Q: The target is an mRNA interferase from Helicobacter, with this sequence: MIAKKYTPDLGDVVSLDFIPSEETNTSEANPQEAKDIKPKQRLAVVLSPITYNKASGLCVCVPITSQIRDYPFEVPITLKTKMMILADQIKSVDFAQRNATPITKIHISKIYQIKKLLASLLGLQFALN

The starting design is a 94-residue minibinder: NRFSEKEYEELYEGLVEELLDLRAAYLGAKSEEDREEILKSYKKRLKANLEMDEDDEEFQEIYRKILEVVLRPGFTKEKAIELAAEIVRRLRSQ

Predicted structure:
């Protein structure tokens, strides 16, 4: 058997090969410049727990961007430079297919901020009591 | 010392939520192997959040207390609140 691959865990910042949605079109669907067809790598924060991720082969995550837009669903984070987590752009991705690579872990306060924004977006505050 | 007052408040609130999440994940796990992985994953996050080394005696005591309180029958949100507050008080006294 081949050695085990990395399984993302809640709170990990990962690098993912970002495929411009096999068409859902991401915002920067500038297909190209595109001289190099390889996907660019994107940073994301993993929100799903390791047991779900291991069992499913998927992880639920939100992206990190260097563009700061004063947008209500941004959560600031400092990695090497100041960046923003886009809490409302939740995705489920196949982490092996996207070559997920661990970068660091975020602090619990950031996970809480992301979850609070998602709970507000999804109307979950009434269900959490 | 280590954190501003605002950072202590955020740590406290995050700890409360994470203790509830730990219990739910542990009870919902379908195998002993999954339970062990959940605990291992939680320990790593706790170490990072408290900014302590795993071999720190204070960290080991906090972790042991969390397991003792969170994984027992009768755990409630009120107990999570009390435990998170105790953890933050220990950190402030450092």
């Amino acid at each position: 058997m081949i050695a085990k691959k990395y399984t993302p865990d809640l709170g990990d910042v990962v690098s993912l090969d970002f495929i411009p949605s096999e068409e859902t079109n991401t915002s920067e669907a500038n297909p190209q410049e595109a001289k190099d067809i390889k996907p660019k790598q994107r940073l994301a924060v993993v929100l799903s727990p390791i047991t779900y991720n291991k069992a499913s082969g998927l992880c639920v995550c939100v992206p990190i961007t260097s563009q700061i837009r004063d947008y209500p669903f941004e959560v600031p984070i400092t990695l090497k430079t100041k960046m923003m987590i886009l809490a409302d752009q939740i995705k489920s991705v196949d982490f092996a297919q996207r070559n997920a690579t661990p970068i660091t872990k975020i602090h619990i306060s950031k996970i809480y901020q992301i979850k609070k924004l998602l709970a507000s977006l999804l109307g979950l505050q009434f269900a959490l009591n | 010392n280590r954190f501003s007052e605002k950072e202590y408040e955020e740590l406290y609130e995050g700890l409360v939520e994470e203790l509830l999440d730990l219990r739910a994940a542990y009870l919902g796990a379908k195998s002993e192997e999954d339970r062990e992985e959940i605990l291992k994953s939680y320990k790593k996050r706790l170490k990072a959040n408290l900014e302590m080394d795993e071999d720190d005696e204070e960290f080991q005591e906090i972790y042991r207390k969390i397991l003792e309180v969170v994984l027992r029958p009768g755990f409630t949100k009120e107990k999570a609140i009390e435990l998170a507050a105790e953890i933050v008080r220990r950190l402030r006294s450092q």

Where do they meet?

A: The binder's first helix lies against target I108, S109, Y112 and K115. Its second helix meets target D9, L10, I50, T51, K54, H107 and I108. All structures and binding effects here are computed estimates, with no experimental test behind them.

Q: Round one changes the binder from E to N at position 10, E to M at 18, R to E at 45 and N to Q at 49. What happens?

A: Binder E10 rests on target S109, and E18 on I108. Binder R45 forms a salt bridge with target D9 and touches L10, while binder N49 hydrogen bonds to target H107 and I108. The set is predicted to diminish binding, and no reliable bound arrangement emerges. An acid facing target D9 may be repelled, but the four effects cannot be separated.

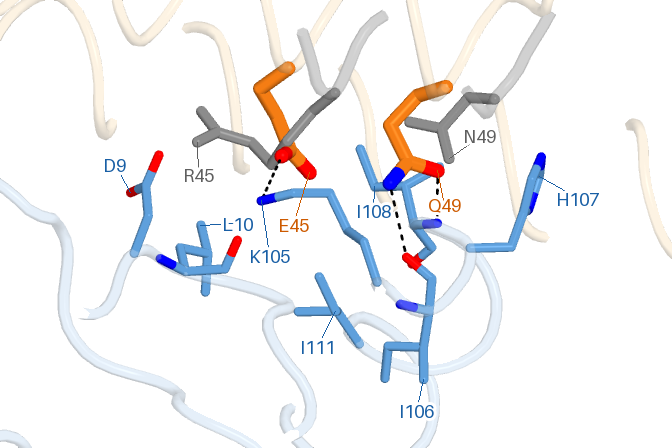
N to Q at position 49 and R to E at 45 near target D9, L10, H107 and I108, with old side chains gray, new ones orange and target residues blue. Only one of the repeated predictions is pictured each time, with dashes for its possible hydrogen bonds; the text follows the consensus of the predictions, so the two can differ.

Q: What about N to E at position 49 alone?

A: Binder N49 hydrogen bonds through its backbone to target H107, while its side chain packs against target I108 and bonds to that residue's backbone. Predicted binding diminishes, and the binder's placement becomes uncertain. A likely reason is that glutamate is longer, charged and unable to donate a hydrogen bond.

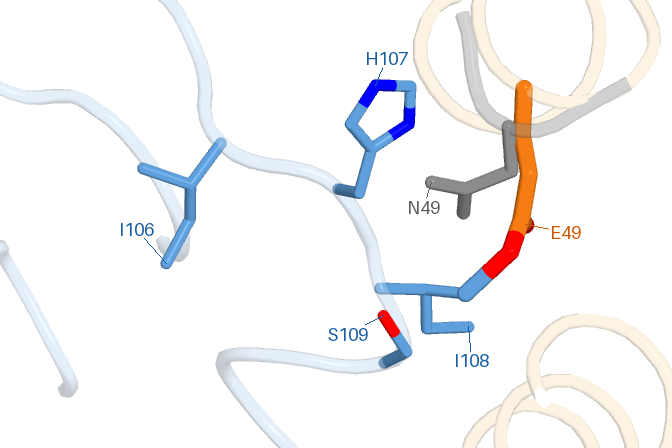
N to E at position 49, beside target H107 and I108.

Q: And R to K at position 45?

A: The arginine pairs with target D9 and leans on L10. Lysine is predicted to diminish binding, leaving no trustworthy pose. Since the positive charge remains, arginine's reach or broad, flat end probably matters.

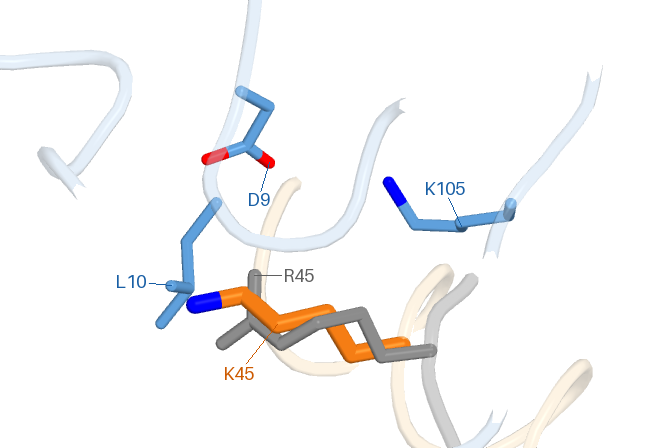
R to K at position 45, with target D9, L10 and K105.

Q: Round four substitutes E to N at position 37. How does it fare?

A: Binder E37 lies against target I50 and forms a salt bridge with K54. Binding is expected to diminish, and the new contacts cannot be assigned. The shorter, neutral asparagine would give up the charge pair and perhaps some packing.

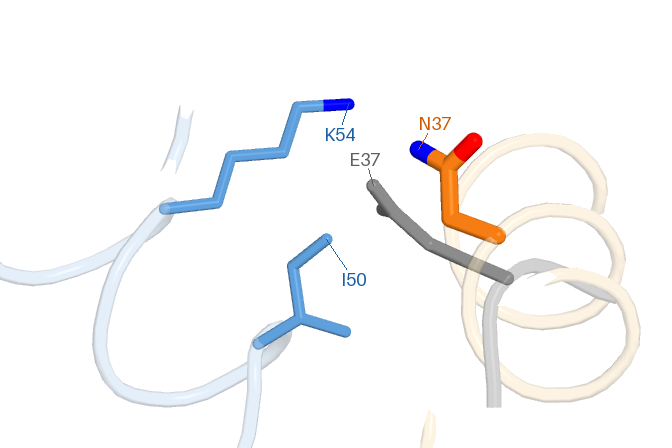
E to N at position 37, near target I50 and K54.

Q: Next come E to L at position 10, I to L at 38, K to R at 44 and N to H at 49. What do they do?

A: Binder E10 touches target S109, I38 sits on target T51, K44 grazes target K105, and N49 bonds to target H107 and I108. Together the substitutions diminish predicted binding. The complex is too uncertain to show which is responsible.

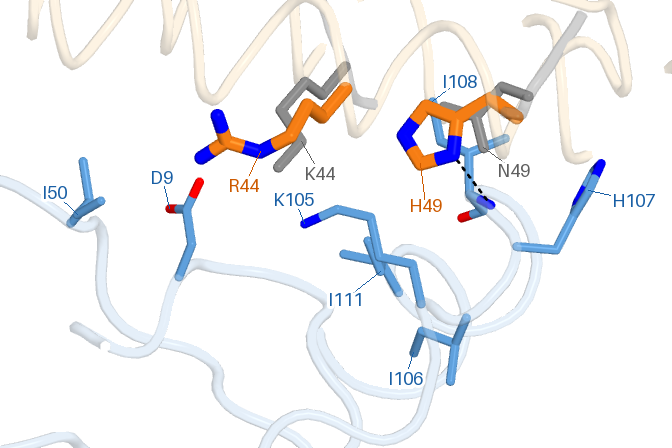
N to H at position 49 and K to R at 44, with target D9, K105, H107 and I108.

Q: And L to F at position 15, E to L at 33, I to W at 38 and N to H at 49?

A: Binder L15 contacts target I108, E33 pairs with target K54, I38 meets target T51, and N49 holds target H107 and I108. This combination is predicted to diminish binding, so the starting design is still the best so far. No dependable pose results. Crowding by the rings, a lost salt bridge or the removal of N49 could each contribute.

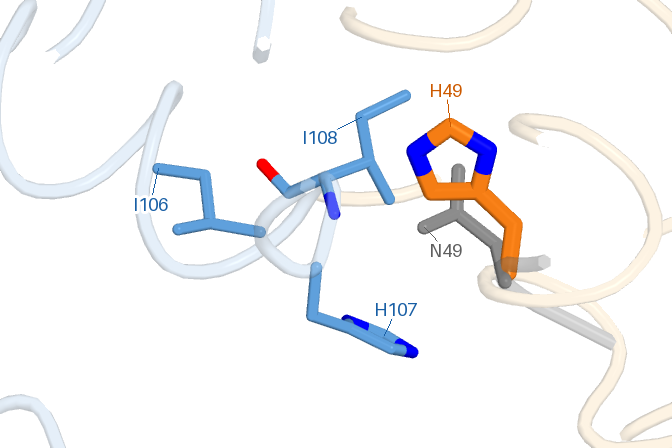
N to H at position 49, beside target I106, H107 and I108.

Q: What does A to E at position 25 do in round seven?

A: This alanine, in the first helix, has no consistent contact with the target. Glutamate is predicted to boost binding and is carried forward. It only brushes target P49, so the contacts do not really explain the gain.

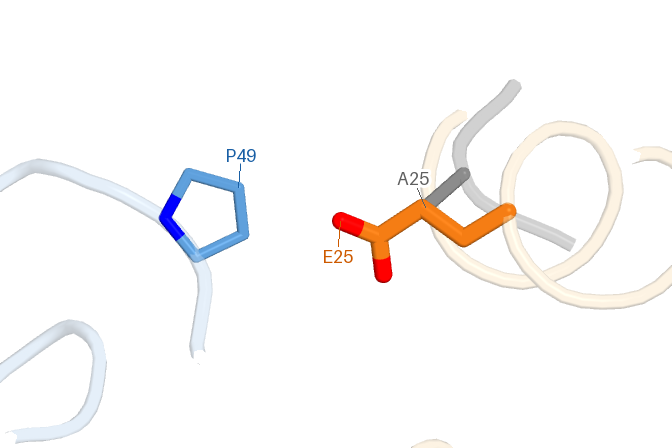
A to E at position 25, near target P49.

Q: On that design, what about D to Q at position 21?

A: Binder D21 now makes only marginal contact with target K115. Predicted binding stays about level, and aspartate is retained. Glutamine does hydrogen bond to K115, but that may merely make up for lost charge attraction.

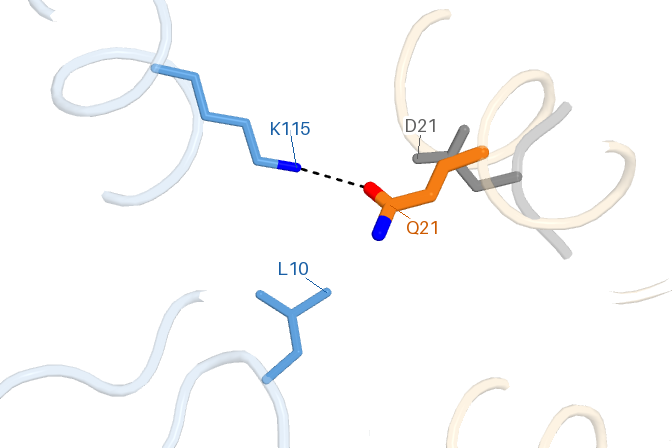
D to Q at position 21, with target L10 and K115.

Q: How about K to L at position 77?

A: Binder K77, in the fourth helix, just reaches target L128. Expected binding is essentially unchanged, so lysine stays. Leucine settles on target A127, binder E13 and V16 gain contact with target L128, and binder E17 meets target F126. These extra contacts apparently bring no net benefit.

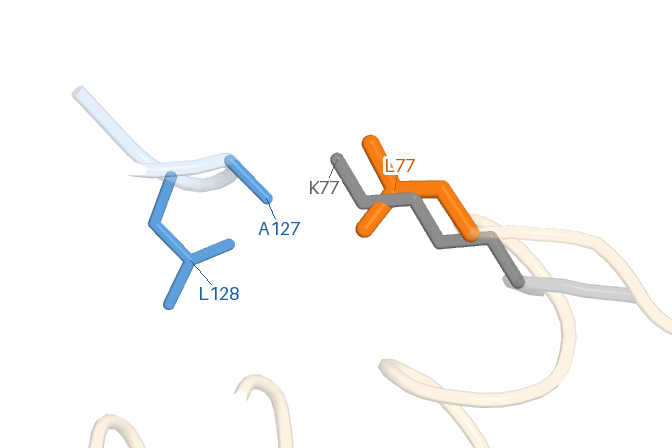
K to L at position 77, beside target A127 and L128.

Q: Round ten is E to W at position 10. What follows?

A: In the best design so far, E10 lies across target S109, Y112 and Q113 and hydrogen bonds to Q113. Tryptophan is predicted to diminish binding. It touches the same residues but lacks the hydrogen bond, suggesting that polar pairing is worth more here than bulk.

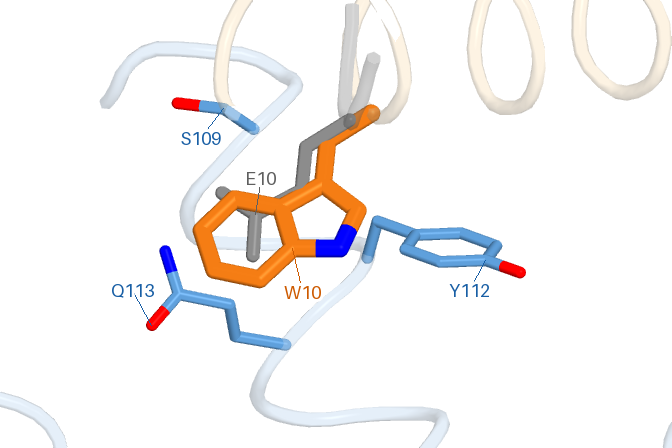
E to W at position 10, against target S109, Y112 and Q113.

Q: What about K to V at position 77?

A: Again the lysine starts at the edge of target L128. Valine sharply diminishes predicted binding, and the binder cannot be placed with confidence. Leucine is tolerated, so losing the charge is an unlikely cause. Valine is shorter and branches next to the backbone, which may suit this helix poorly.

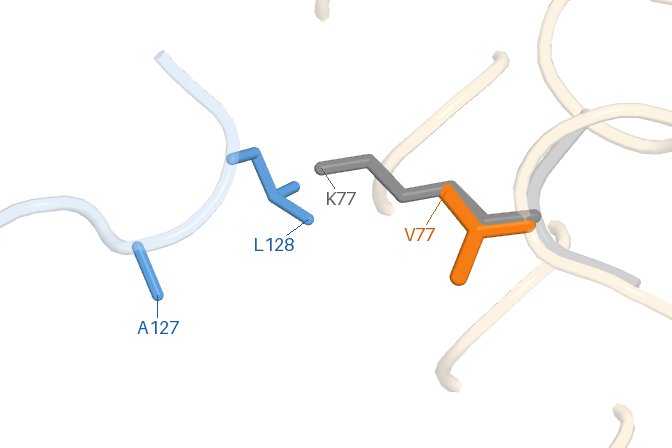
K to V at position 77, overlaid on the earlier design's pose near target A127 and L128.

Q: Round twelve combines E to K at position 17, S to L at 41, R to K at 45 and A to V at 48. What is the result?

A: Binder E17 forms a salt bridge with target K115. Binder S41 and R45 both bond to target D9, with R45 also touching L10 and K105, and binder A48 rests on target K105. Binding is predicted to diminish greatly, with no reliable pose. Facing K115 with a like charge and disturbing both partners of D9 are plausible causes, though this round isolates neither.

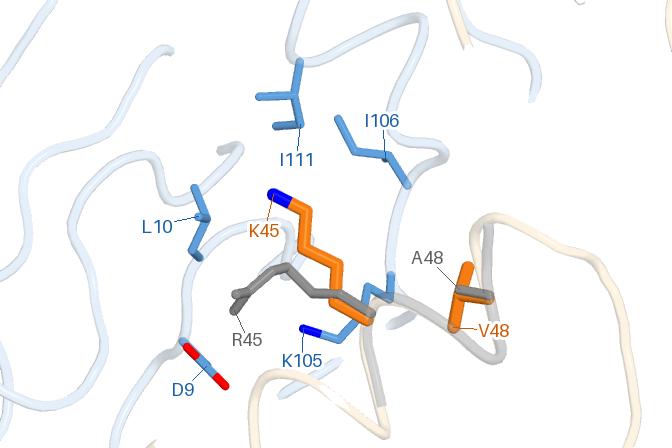
R to K at position 45 and A to V at 48, overlaid on the earlier design's pose near target D9, L10 and K105.

Q: And E to F at position 13?

A: Binder E13 lies against target Y112. Phenylalanine boosts predicted binding and joins E25 in the best design so far. Its ring contacts both Y112 and target L128. Binder Y12 and V16 also gain contact with L128, and binder E17 with target F126. Similar side contacts bring no gain with leucine at position 77, so the likelier explanation is the ring itself, which suits its aromatic and aliphatic neighbors better than an acid does.

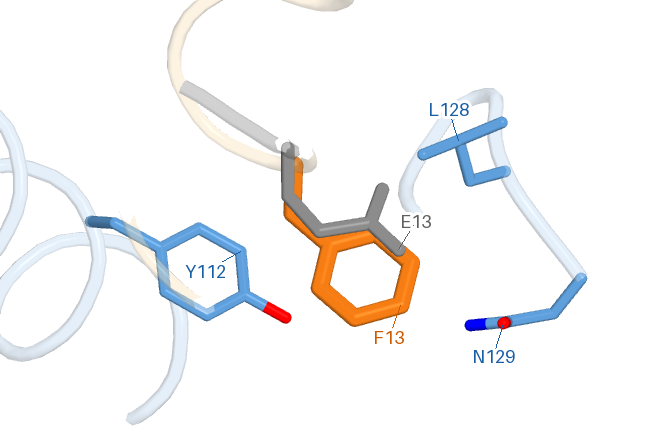
E to F at position 13, with target Y112, L128 and N129.

Q: How does N to E at position 49 behave in this newer design?

A: Binder N49 still bonds to target H107 and the backbone of I108, and packs against I108. Here glutamate is predicted to diminish binding severely, again without a credible pose. This supports the inference that the site favors a small, neutral amide.

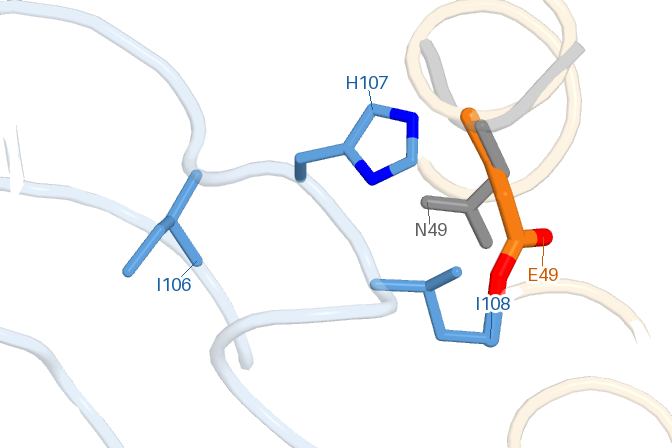
N to E at position 49, near target I106, H107 and I108.

Q: Round fifteen takes A to V at position 48 by itself. What happens?

A: The alanine now only skims target K105 and H107. A large boost in binding is predicted, and valine is kept. It packs against K105, probably filling space that alanine leaves open. Elsewhere, binder Y12, L15 and E17 lose their contacts with target L128, I108 and F126, respectively. The result suggests that the loss in round twelve comes from the accompanying substitutions, although the background also differs at position 13.

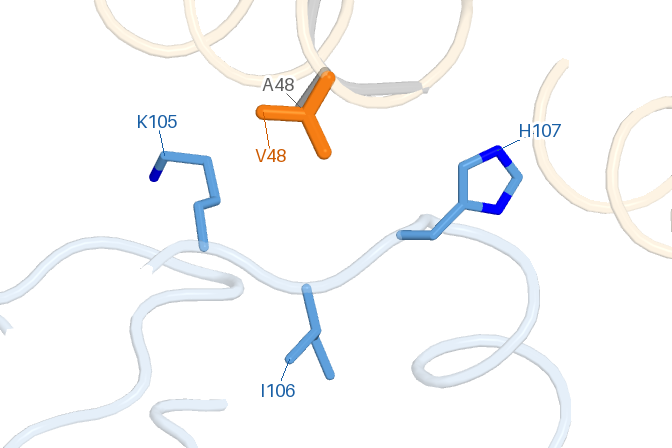
A to V at position 48, beside target K105, I106 and H107.

Q: What about L to M at position 11, E to D at 18, D to M at 21 and E to Q at 51?

A: Binder L11 contacts target H107, E18 contacts target I108, D21 grazes target K115, and E51, in a loop, has no stable partner. The group is predicted to boost binding, and all four are carried forward. Binder M11 spans target H107 and I108, D18 stays on I108, M21 reaches target L10, and Q51 brushes H107. Binder I81 gains contact with target L128, while binder R45 loses its salt bridge to target D9. Added nonpolar packing may outweigh that loss, but no single substitution can take the credit.

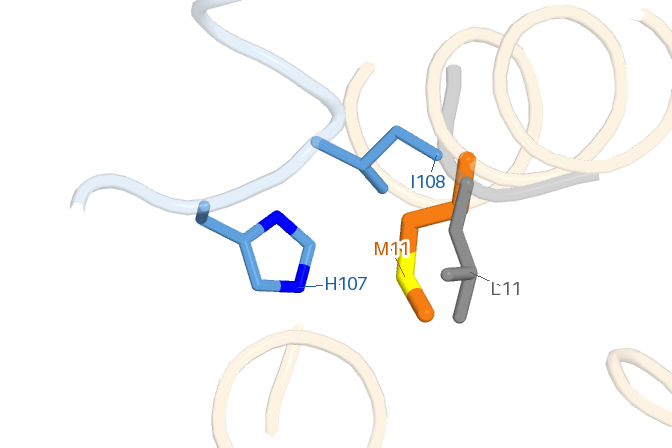
L to M at position 11, against target H107 and I108.

Q: And D to E at position 55?

A: This binder loop residue makes no lasting contact with the target. Predicted binding hardly moves, so aspartate remains. Glutamate finds no partner either, which probably explains the indifference.

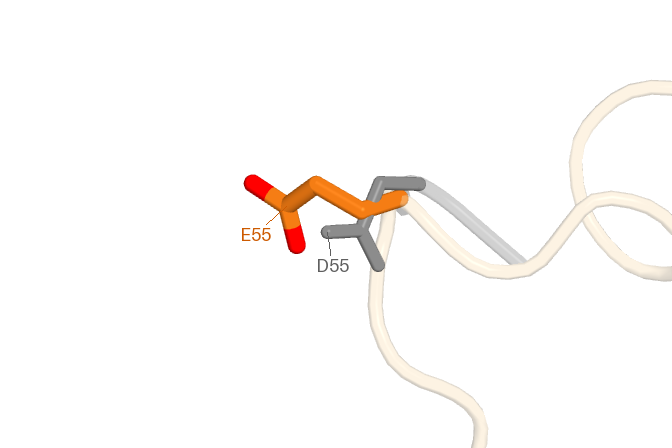
D to E at position 55, with no target residue close enough to show.

Q: Which design is best overall?

A: The one from round sixteen, which differs from the start by M11, F13, D18, M21, E25, V48 and Q51. Its interface is confidently modeled, and its predicted binding is far better than the starting design's.

Its sequence is: NRFSEKEYEEMYFGLVEDLLMLRAEYLGAKSEEDREEILKSYKKRLKVNLQMDEDDEEFQEIYRKILEVVLRPGFTKEKAIELAAEIVRRLRSQ

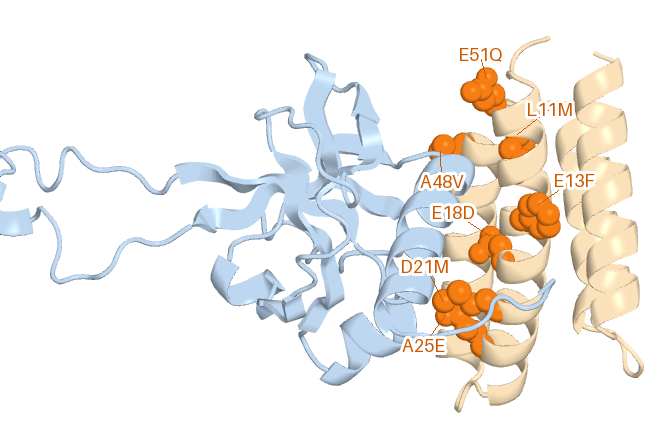
The whole final complex, with the target pale blue, the binder pale orange and side chains that differ from the start as orange spheres.

Q: So what does this target want from a binder?

A: On the binder's second helix, the predictions favor asparagine at 49 against target H107 and I108, valine at 48 against K105, and glutamate at 37 beside I50 and K54. They prefer arginine to lysine at 45, perhaps for its packing on target L10 and K105, since its salt bridge is absent from the best design.

On the first helix, they favor a hydrogen-bonding glutamate at 10 for target Q113 and an aromatic ring at 13 against Y112 and L128. Methionines at 11 and 21 are supported only as part of a group, and glutamate at 25 helps for unclear reasons.

They weigh against glutamate at 49, asparagine at 37, tryptophan at 10 and valine at 77. Overall, they favor preserving the polar contacts at 10, 37 and 49 while adding nonpolar packing nearby.